Side-chain preferences of a minibinder on an insect or crustacean GST N-terminal domain-containing protein

The surface covered by the binder was built mainly from helices, with a few loop residues among them. Leucine, valine, methionine and alanine made much of it nonpolar, while arginines and tyrosines added polar groups. It belonged to a GST N-terminal domain-containing protein from Pancrustacea, and the sequence used may represent a single domain.

Target sequence: MPIDLYQLTGSPPCRAVLLTAAALEVDLNLKKVDLATGEHLKPEFIKMNPQHTIPTLDDGGFYLYESRAIMTYLANQYGKKDSLYPKDPKKRALVDQRLFFDLGTLYKSYSDYYVNYP

Starting binder sequence: GLLEIVERALKFLDPDSEEDLFALLYIAAQFPPDEDEEEIEEFFELFRKHFKDEELYRRFIRIFFKVFRQ

In silico complex, binder last:
Amino acid sequence: MPIDLYQLTGSPPCRAVLLTAAALEVDLNLKKVDLATGEHLKPEFIKMNPQHTIPTLDDGGFYLYESRAIMTYLANQYGKKDSLYPKDPKKRALVDQRLFFDLGTLYKSYSDYYVNYP
Amino acid sequence: GLLEIVERALKFLDPDSEEDLFALLYIAAQFPPDEDEEEIEEFFELFRKHFKDEELYRRFIRIFFKVFRQ
Repeated sequence: MPIDLYQLTGSPPCRAVLLTAAALEVDLNLKKVDLATGEHLKPEFIKMNPQHTIPTLDDGGFYLYESRAIMTYLANQYGKKDSLYPKDPKKRALVDQRLFFDLGTLYKSYSDYYVNYP
Repeated sequence: GLLEIVERALKFLDPDSEEDLFALLYIAAQFPPDEDEEEIEEFFELFRKHFKDEELYRRFIRIFFKVFRQ
């Protein structure tokens, strides 16, 4: 059963999922989303992701969005012996801390800077 | 700029920890390979300086090029 990822390689959060899948040696079925024609706003896309954002994952009818959630899902579900996302709760918490808090703040500041600069 | 943001983010990661690879991949995703050659070189140098283990650096580079040198 294929793991579908709705994405565009020009999007940094999509690239993060692609890099994660490569690191885990997980094959993704990549589906390009035509944002210019509003493909992400159509009912079939909204059913998967009401926020209509990319990346969006469809794993056999399990829908998930938010790139970092997708990254950890792939590691949990398909990761082999995991060095990337450890199962020890304290080690995992430190990975989560680095992934979700500081990088999210940094990433948002970067996005605002480029979007808002003439 | 982006390289300064990446450099600051890397200072919070442990150069000897494979568990930090997740955060490193997320940081690397921010830097597209369509920048000029000088910025691409500086980008890779930041990551090379971060890793103390040559094998971890090579694993990171292989992952990066597998995705972006398709």

The 70-residue binder laid its second helix across this surface, with its first helix near the target's L106 and Y110 and its fourth against the target's L18, L19 and A23. Each round applied substitutions to the running best and was compared with it. All structures were computer models, and the effects on binding were predicted from them, never measured.

In the first round, A29→E was predicted to be very harmful. The binder's A29, in the second helix, had rested against the target's R15 and A16 and formed a backbone hydrogen bond to R15. With glutamate there, the complex could not be modelled reliably. An acid might seem a natural partner for the arginine, but it probably found too little room where a methyl group had fitted.

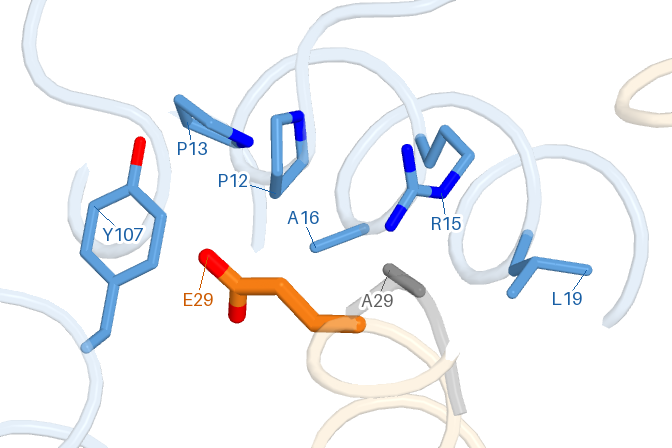
A29→E near the target's R15, A16 and L19, with the old side chain gray, the new one orange and target residues blue. Throughout, dashed lines are the polar contacts of just the one model drawn; a bond that most other predictions lack is treated as absent in the text.

The second round made I5→W in the first helix, a substitution predicted to be harmless, though no improvement. Isoleucine and tryptophan both lay against the target's L106 and Y110, so the larger ring found no new partner. The starting design remained the running best.

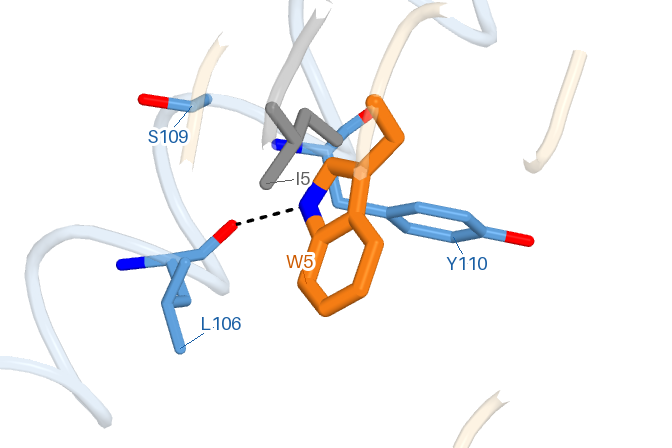
I5→W beside the target's L106, S109 and Y110.

Round three combined D20→N and Y26→L, both in the second helix, and the pair was predicted to be helpful. The binder's residue 20 exchanged a salt bridge with the target's R98 for a hydrogen bond to it. At position 26, tyrosine had touched the target's A16, R68, M71 and L103, whereas leucine settled against M71 and L99. A compact aliphatic group may have suited these nonpolar neighbours better, although the two effects could not be separated. Both substitutions entered the running best.

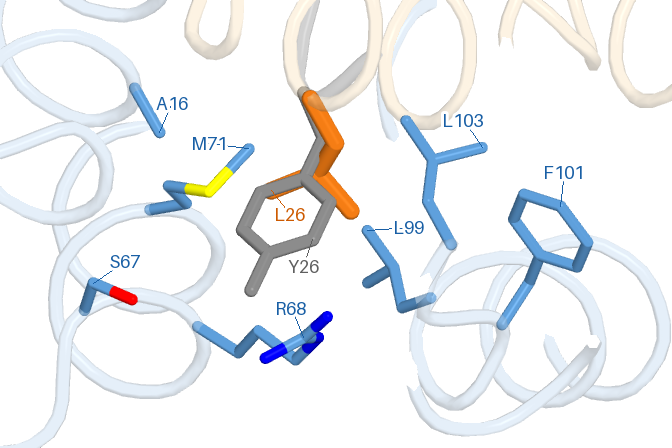
Y26→L among the target's A16, R68, M71, L99 and L103.

E18→M and A29→V, tested together in round four, were predicted to be highly harmful. No dependable model of the complex emerged. The binder's E18, also in the second helix, had only grazed the target's S83, while A29 had sat close against R15 and A16. Valine was the likelier cause, since it branches next to the backbone and enlarged the same position as the earlier glutamate, but methionine may have contributed.

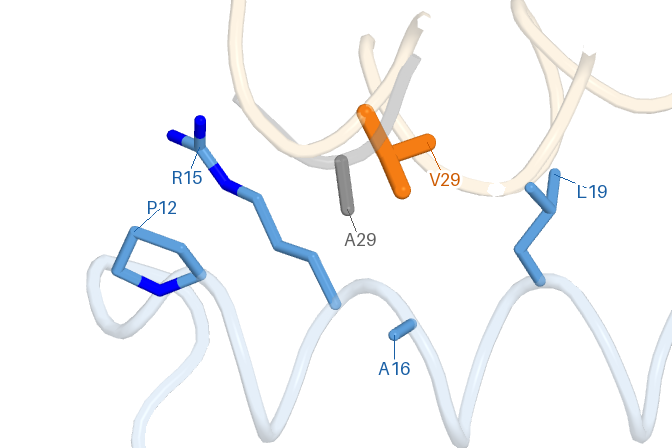
A29→V beside the target's P12, R15, A16 and L19.

Round five introduced F68→Y in the fourth helix, and this was predicted to be helpful. The ring kept its contacts with the target's R15 and L19, and the added hydroxyl formed a hydrogen bond to R15. As the only substitution, it suggested the value of adding a polar bond while preserving an existing fit. The tyrosine was carried forward.

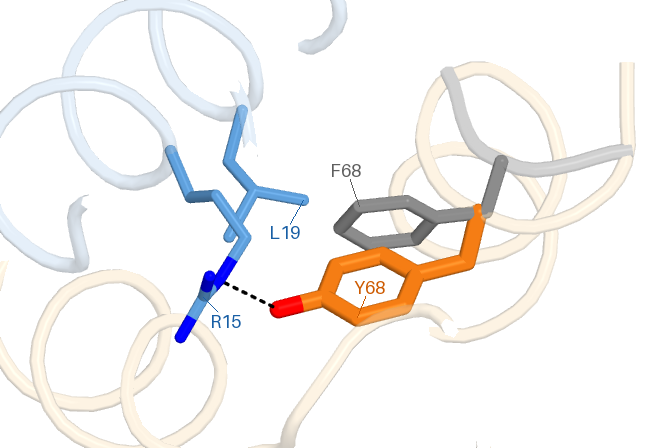
F68→Y next to the target's R15 and L19.

In round six, A29→G with F31→M was predicted to be harmful. Both position 29 and position 31, in the following loop, kept their backbone hydrogen bonds to the target's R15, and the binder's I27 gained a contact with the target's L103. Glycine, however, had no methyl group to set against R15 and A16, and it also tends to weaken helices. Either effect could have mattered, as could the methionine. Neither substitution was kept.

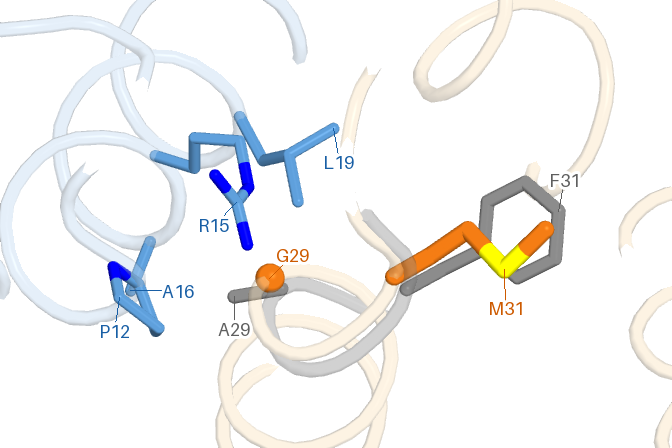
A29→G and F31→M, with the target's P12, R15, A16 and L19.

The seventh round paired F12→Y in the first helix with I63→V in the fourth, a combination predicted to be harmful. The binder's F12 had made no consistent contact, and tyrosine only brushed the target's L106. Valine retained isoleucine's contacts with the target's L19 and A23 and added A22. These contacts did not explain the decline, and the pair was dropped.

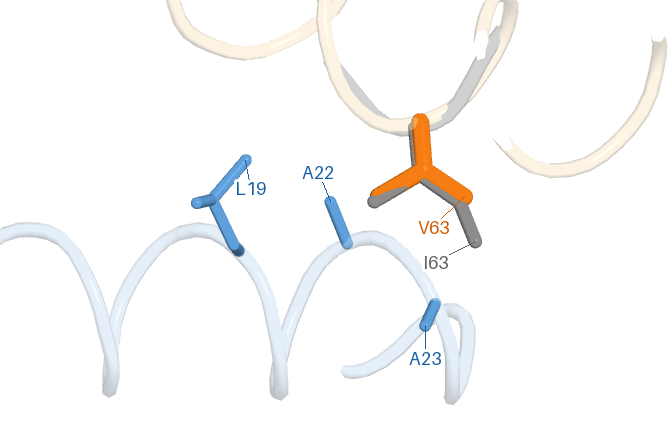
I63→V facing the target's L19, A22 and A23.

For L26→V and A29→Y in round eight, the predicted effect was severely harmful. The binder could no longer be placed with confidence. Its L26 had reached the target's M71 and L99, which a shorter valine might miss, and tyrosine put a large ring where alanine had met R15 and A16. Crowding at position 29 would fit the earlier results, although the valine's share was unknown.

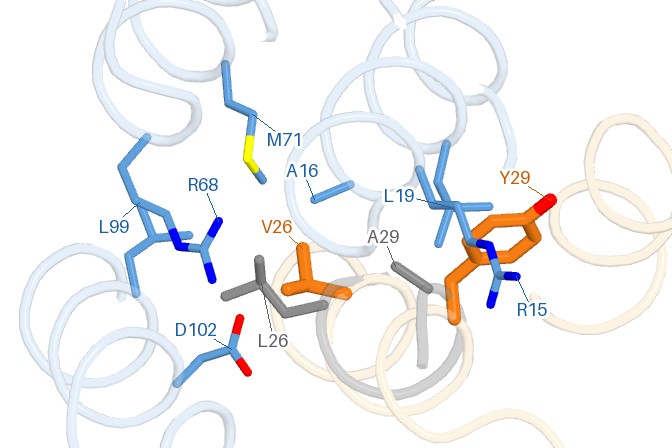
L26→V and A29→Y, with the target's R15, A16, M71 and L99.

Round nine brought E18→S and K66→P, which together were predicted to be very harmful. Serine removed a negative charge lying near the target's D82 but made no lasting contact. Proline, in the fourth helix, lost the lysine's contact with the target's A22. Elsewhere, the binder's R59 gained a salt bridge to the target's E25, among other new contacts, but its F31 lost the backbone bond to R15 and its F22 left the target's T72 and A75. Proline lacks the amide hydrogen that a helix needs, so distortion plausibly outweighed any relief of charge repulsion.

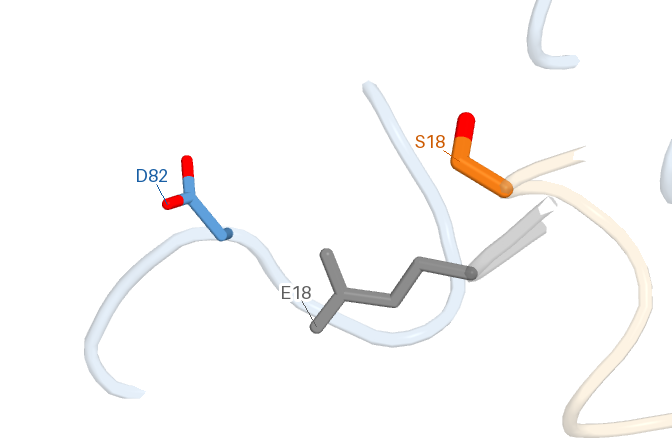
E18→S near the target's D82.

In round ten, F22→L and Q30→E in the second helix were predicted to be helpful. The binder's F22 had touched a broad, largely nonpolar patch formed by the target's T20, M71, T72, A75, L84, Y85, V95 and L99, of which leucine kept T20, L84 and L99. Position 30 moved from glancing contact with the target's P12 and R15 to lie against L103, and the binder's E18 gained a hydrogen bond to the target's S83. The smaller residue at 22 may have let the helix seat more comfortably, but neither substitution was tested alone. This design became the running best.

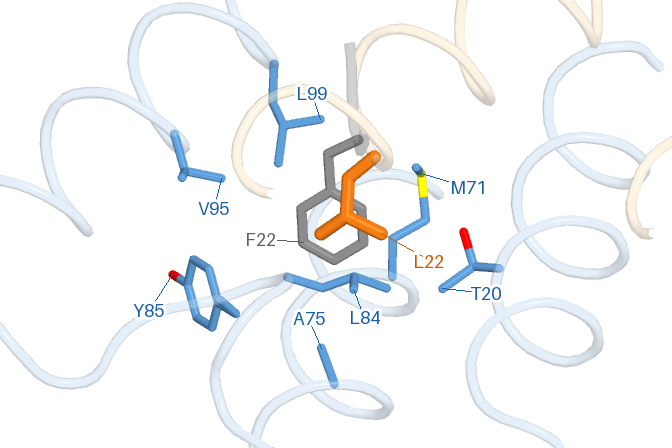
F22→L among the target's T20, M71, L84, V95 and L99.

The eleventh round joined A29→G to E41→Q and was predicted to be harmful. Position 41, in the third helix, stayed clear of the target with either residue. Glycine again kept the backbone bond to the target's R15 while giving up alanine's side-chain contacts. The binder's L22 gained the target's Y85, but its R8 and E30 lost Y110 and L103, respectively. Glycine was the more probable cause.

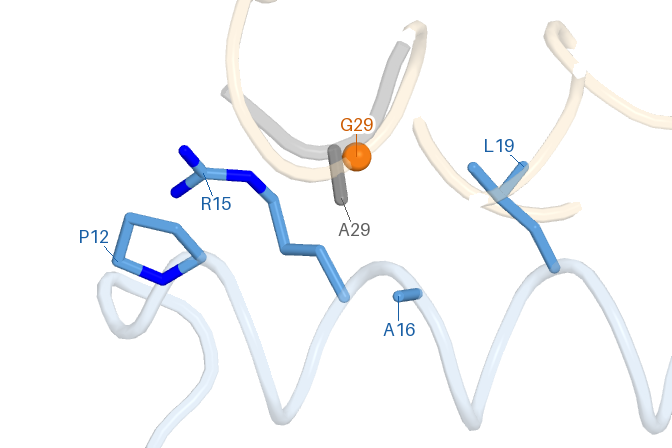
A29→G with the target's P12, R15, A16 and L19.

A9→R and A29→G were predicted to be harmful in round twelve. In the first helix, A9 had scarcely reached the target's L103 and L106, whereas arginine lay against L106 and formed a salt bridge with D102. Glycine once more retained only its backbone bond, and the binder's I5, R8 and L22 each lost a contact, although its E18 gained one. Whatever the salt bridge offered, it did not offset the rest.

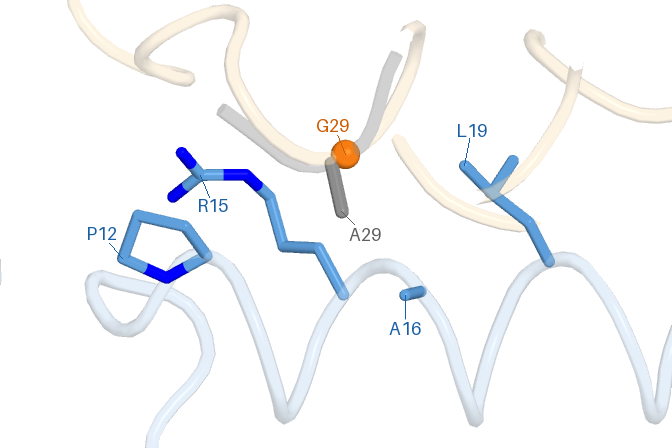
A29→G near the target's R15, A16 and L19.

Round thirteen tested E42→K with I63→V, and the pair was predicted to be harmless, leaving the running best in place. Position 42, in the third helix, had no stable contact before or after. Valine again met the target's L19, A22 and A23. Its apparent tolerance here hinted that F12→Y had caused the decline in round seven, though the partner substitution and the background both differed.

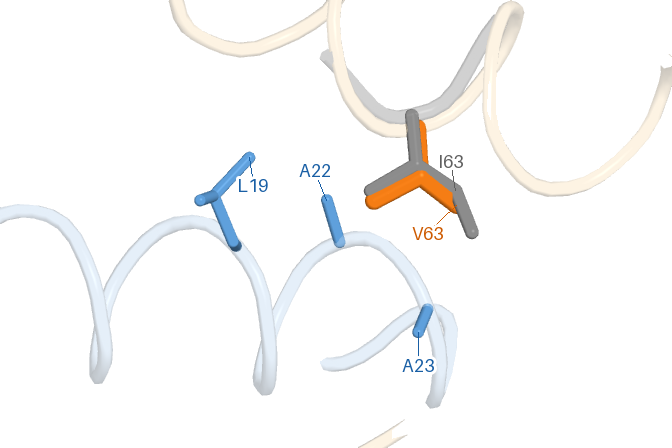
I63→V against the target's L19, A22 and A23.

In round fourteen, E19→N in the second helix and V67→I in the fourth were predicted to be harmful. The binder's E19 had formed a salt bridge with the target's K91 and touched P86. Asparagine kept P86, reached V95 and bonded to the backbone of S83, but the salt bridge disappeared, as did the bond from the binder's E18 to S83. Isoleucine touched the target's L18 and L19 just as valine had. The lost polar interactions offered the readier explanation, without clearing isoleucine.

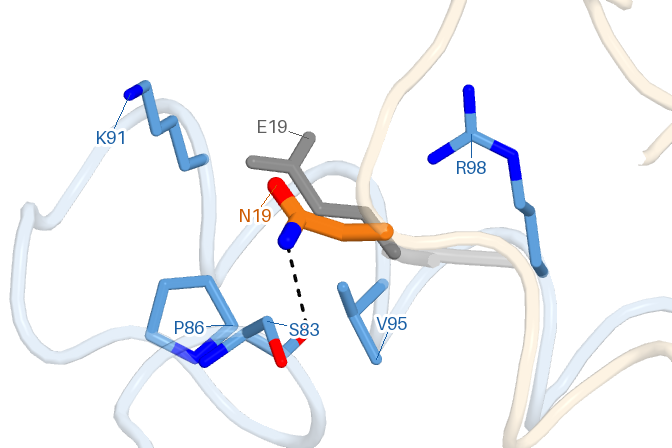
E19→N among the target's S83, P86, K91 and V95.

Round fifteen combined A9→K with L22→R, a pair predicted to be strongly harmful. Lysine made fuller contact with the target's L106 than alanine had. Arginine bonded to the backbone of the target's S83 and L84 and touched L84 and V95, but abandoned T20 and L99. The whole binder shifted, and its I5, R8 and L13 lost contacts with the target's Y107, Y110 and R98, respectively. A charged group was probably ill suited to the nonpolar patch that leucine had occupied.

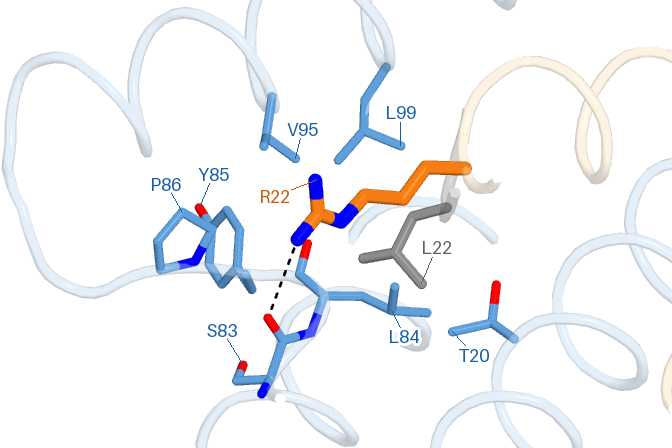
L22→R among the target's T20, S83, L84, V95 and L99.

In round sixteen, A29→G alone was predicted to be harmful. The backbone bond to the target's R15 survived, but the side-chain contacts with R15 and A16 did not, and several other binder residues gained or lost partners. Glycine was thus sufficient for a decline, which supported its suspected part in the earlier pairs.

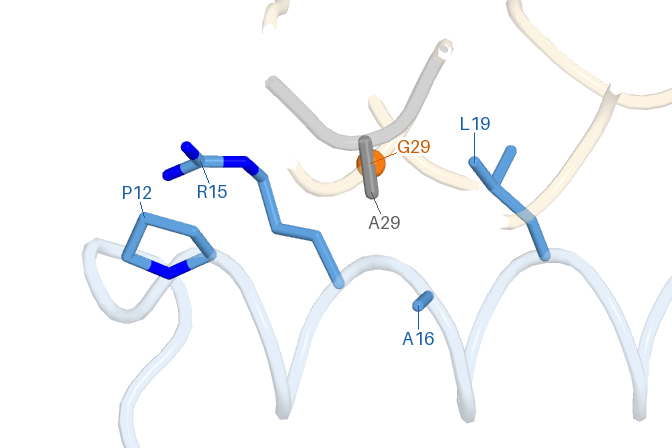
A29→G beside the target's P12, R15, A16 and L19.

The best design overall was that of round ten, carrying D20→N, F22→L, Y26→L, Q30→E and F68→Y. It was predicted to be far better than the start, and its interface was modelled with confidence.

Final binder sequence: GLLEIVERALKFLDPDSEENLLALLLIAAEFPPDEDEEEIEEFFELFRKHFKDEELYRRFIRIFFKVYRQ

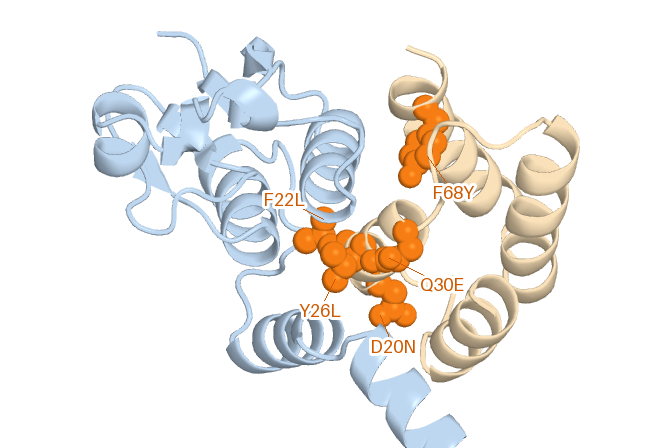
The whole final complex, with the target pale blue, the binder pale orange and side chains that differ from the start as orange spheres.

The predictions favored an interface carried by the binder's second helix, with support from the first and fourth. The clearest preference was for alanine at position 29, against the target's R15 and A16, where glycine cost something and every design with a larger residue lost a reliable fit. Tyrosine was favored over phenylalanine at 68, where it could both contact and hydrogen-bond to R15. On the evidence of paired substitutions, the nonpolar surface around the target's M71, L84 and L99 favored leucines at binder positions 22 and 26, accompanied by asparagine at 20 facing R98, glutamate at 30 and a retained glutamate at 19 facing K91. Nonpolar residues at 5, 63 and 67 covered the flanks, with no predicted gain from the size changes tried. The predictions argued against extra bulk at 29 and, less directly, against arginine at 22 and proline within the fourth helix.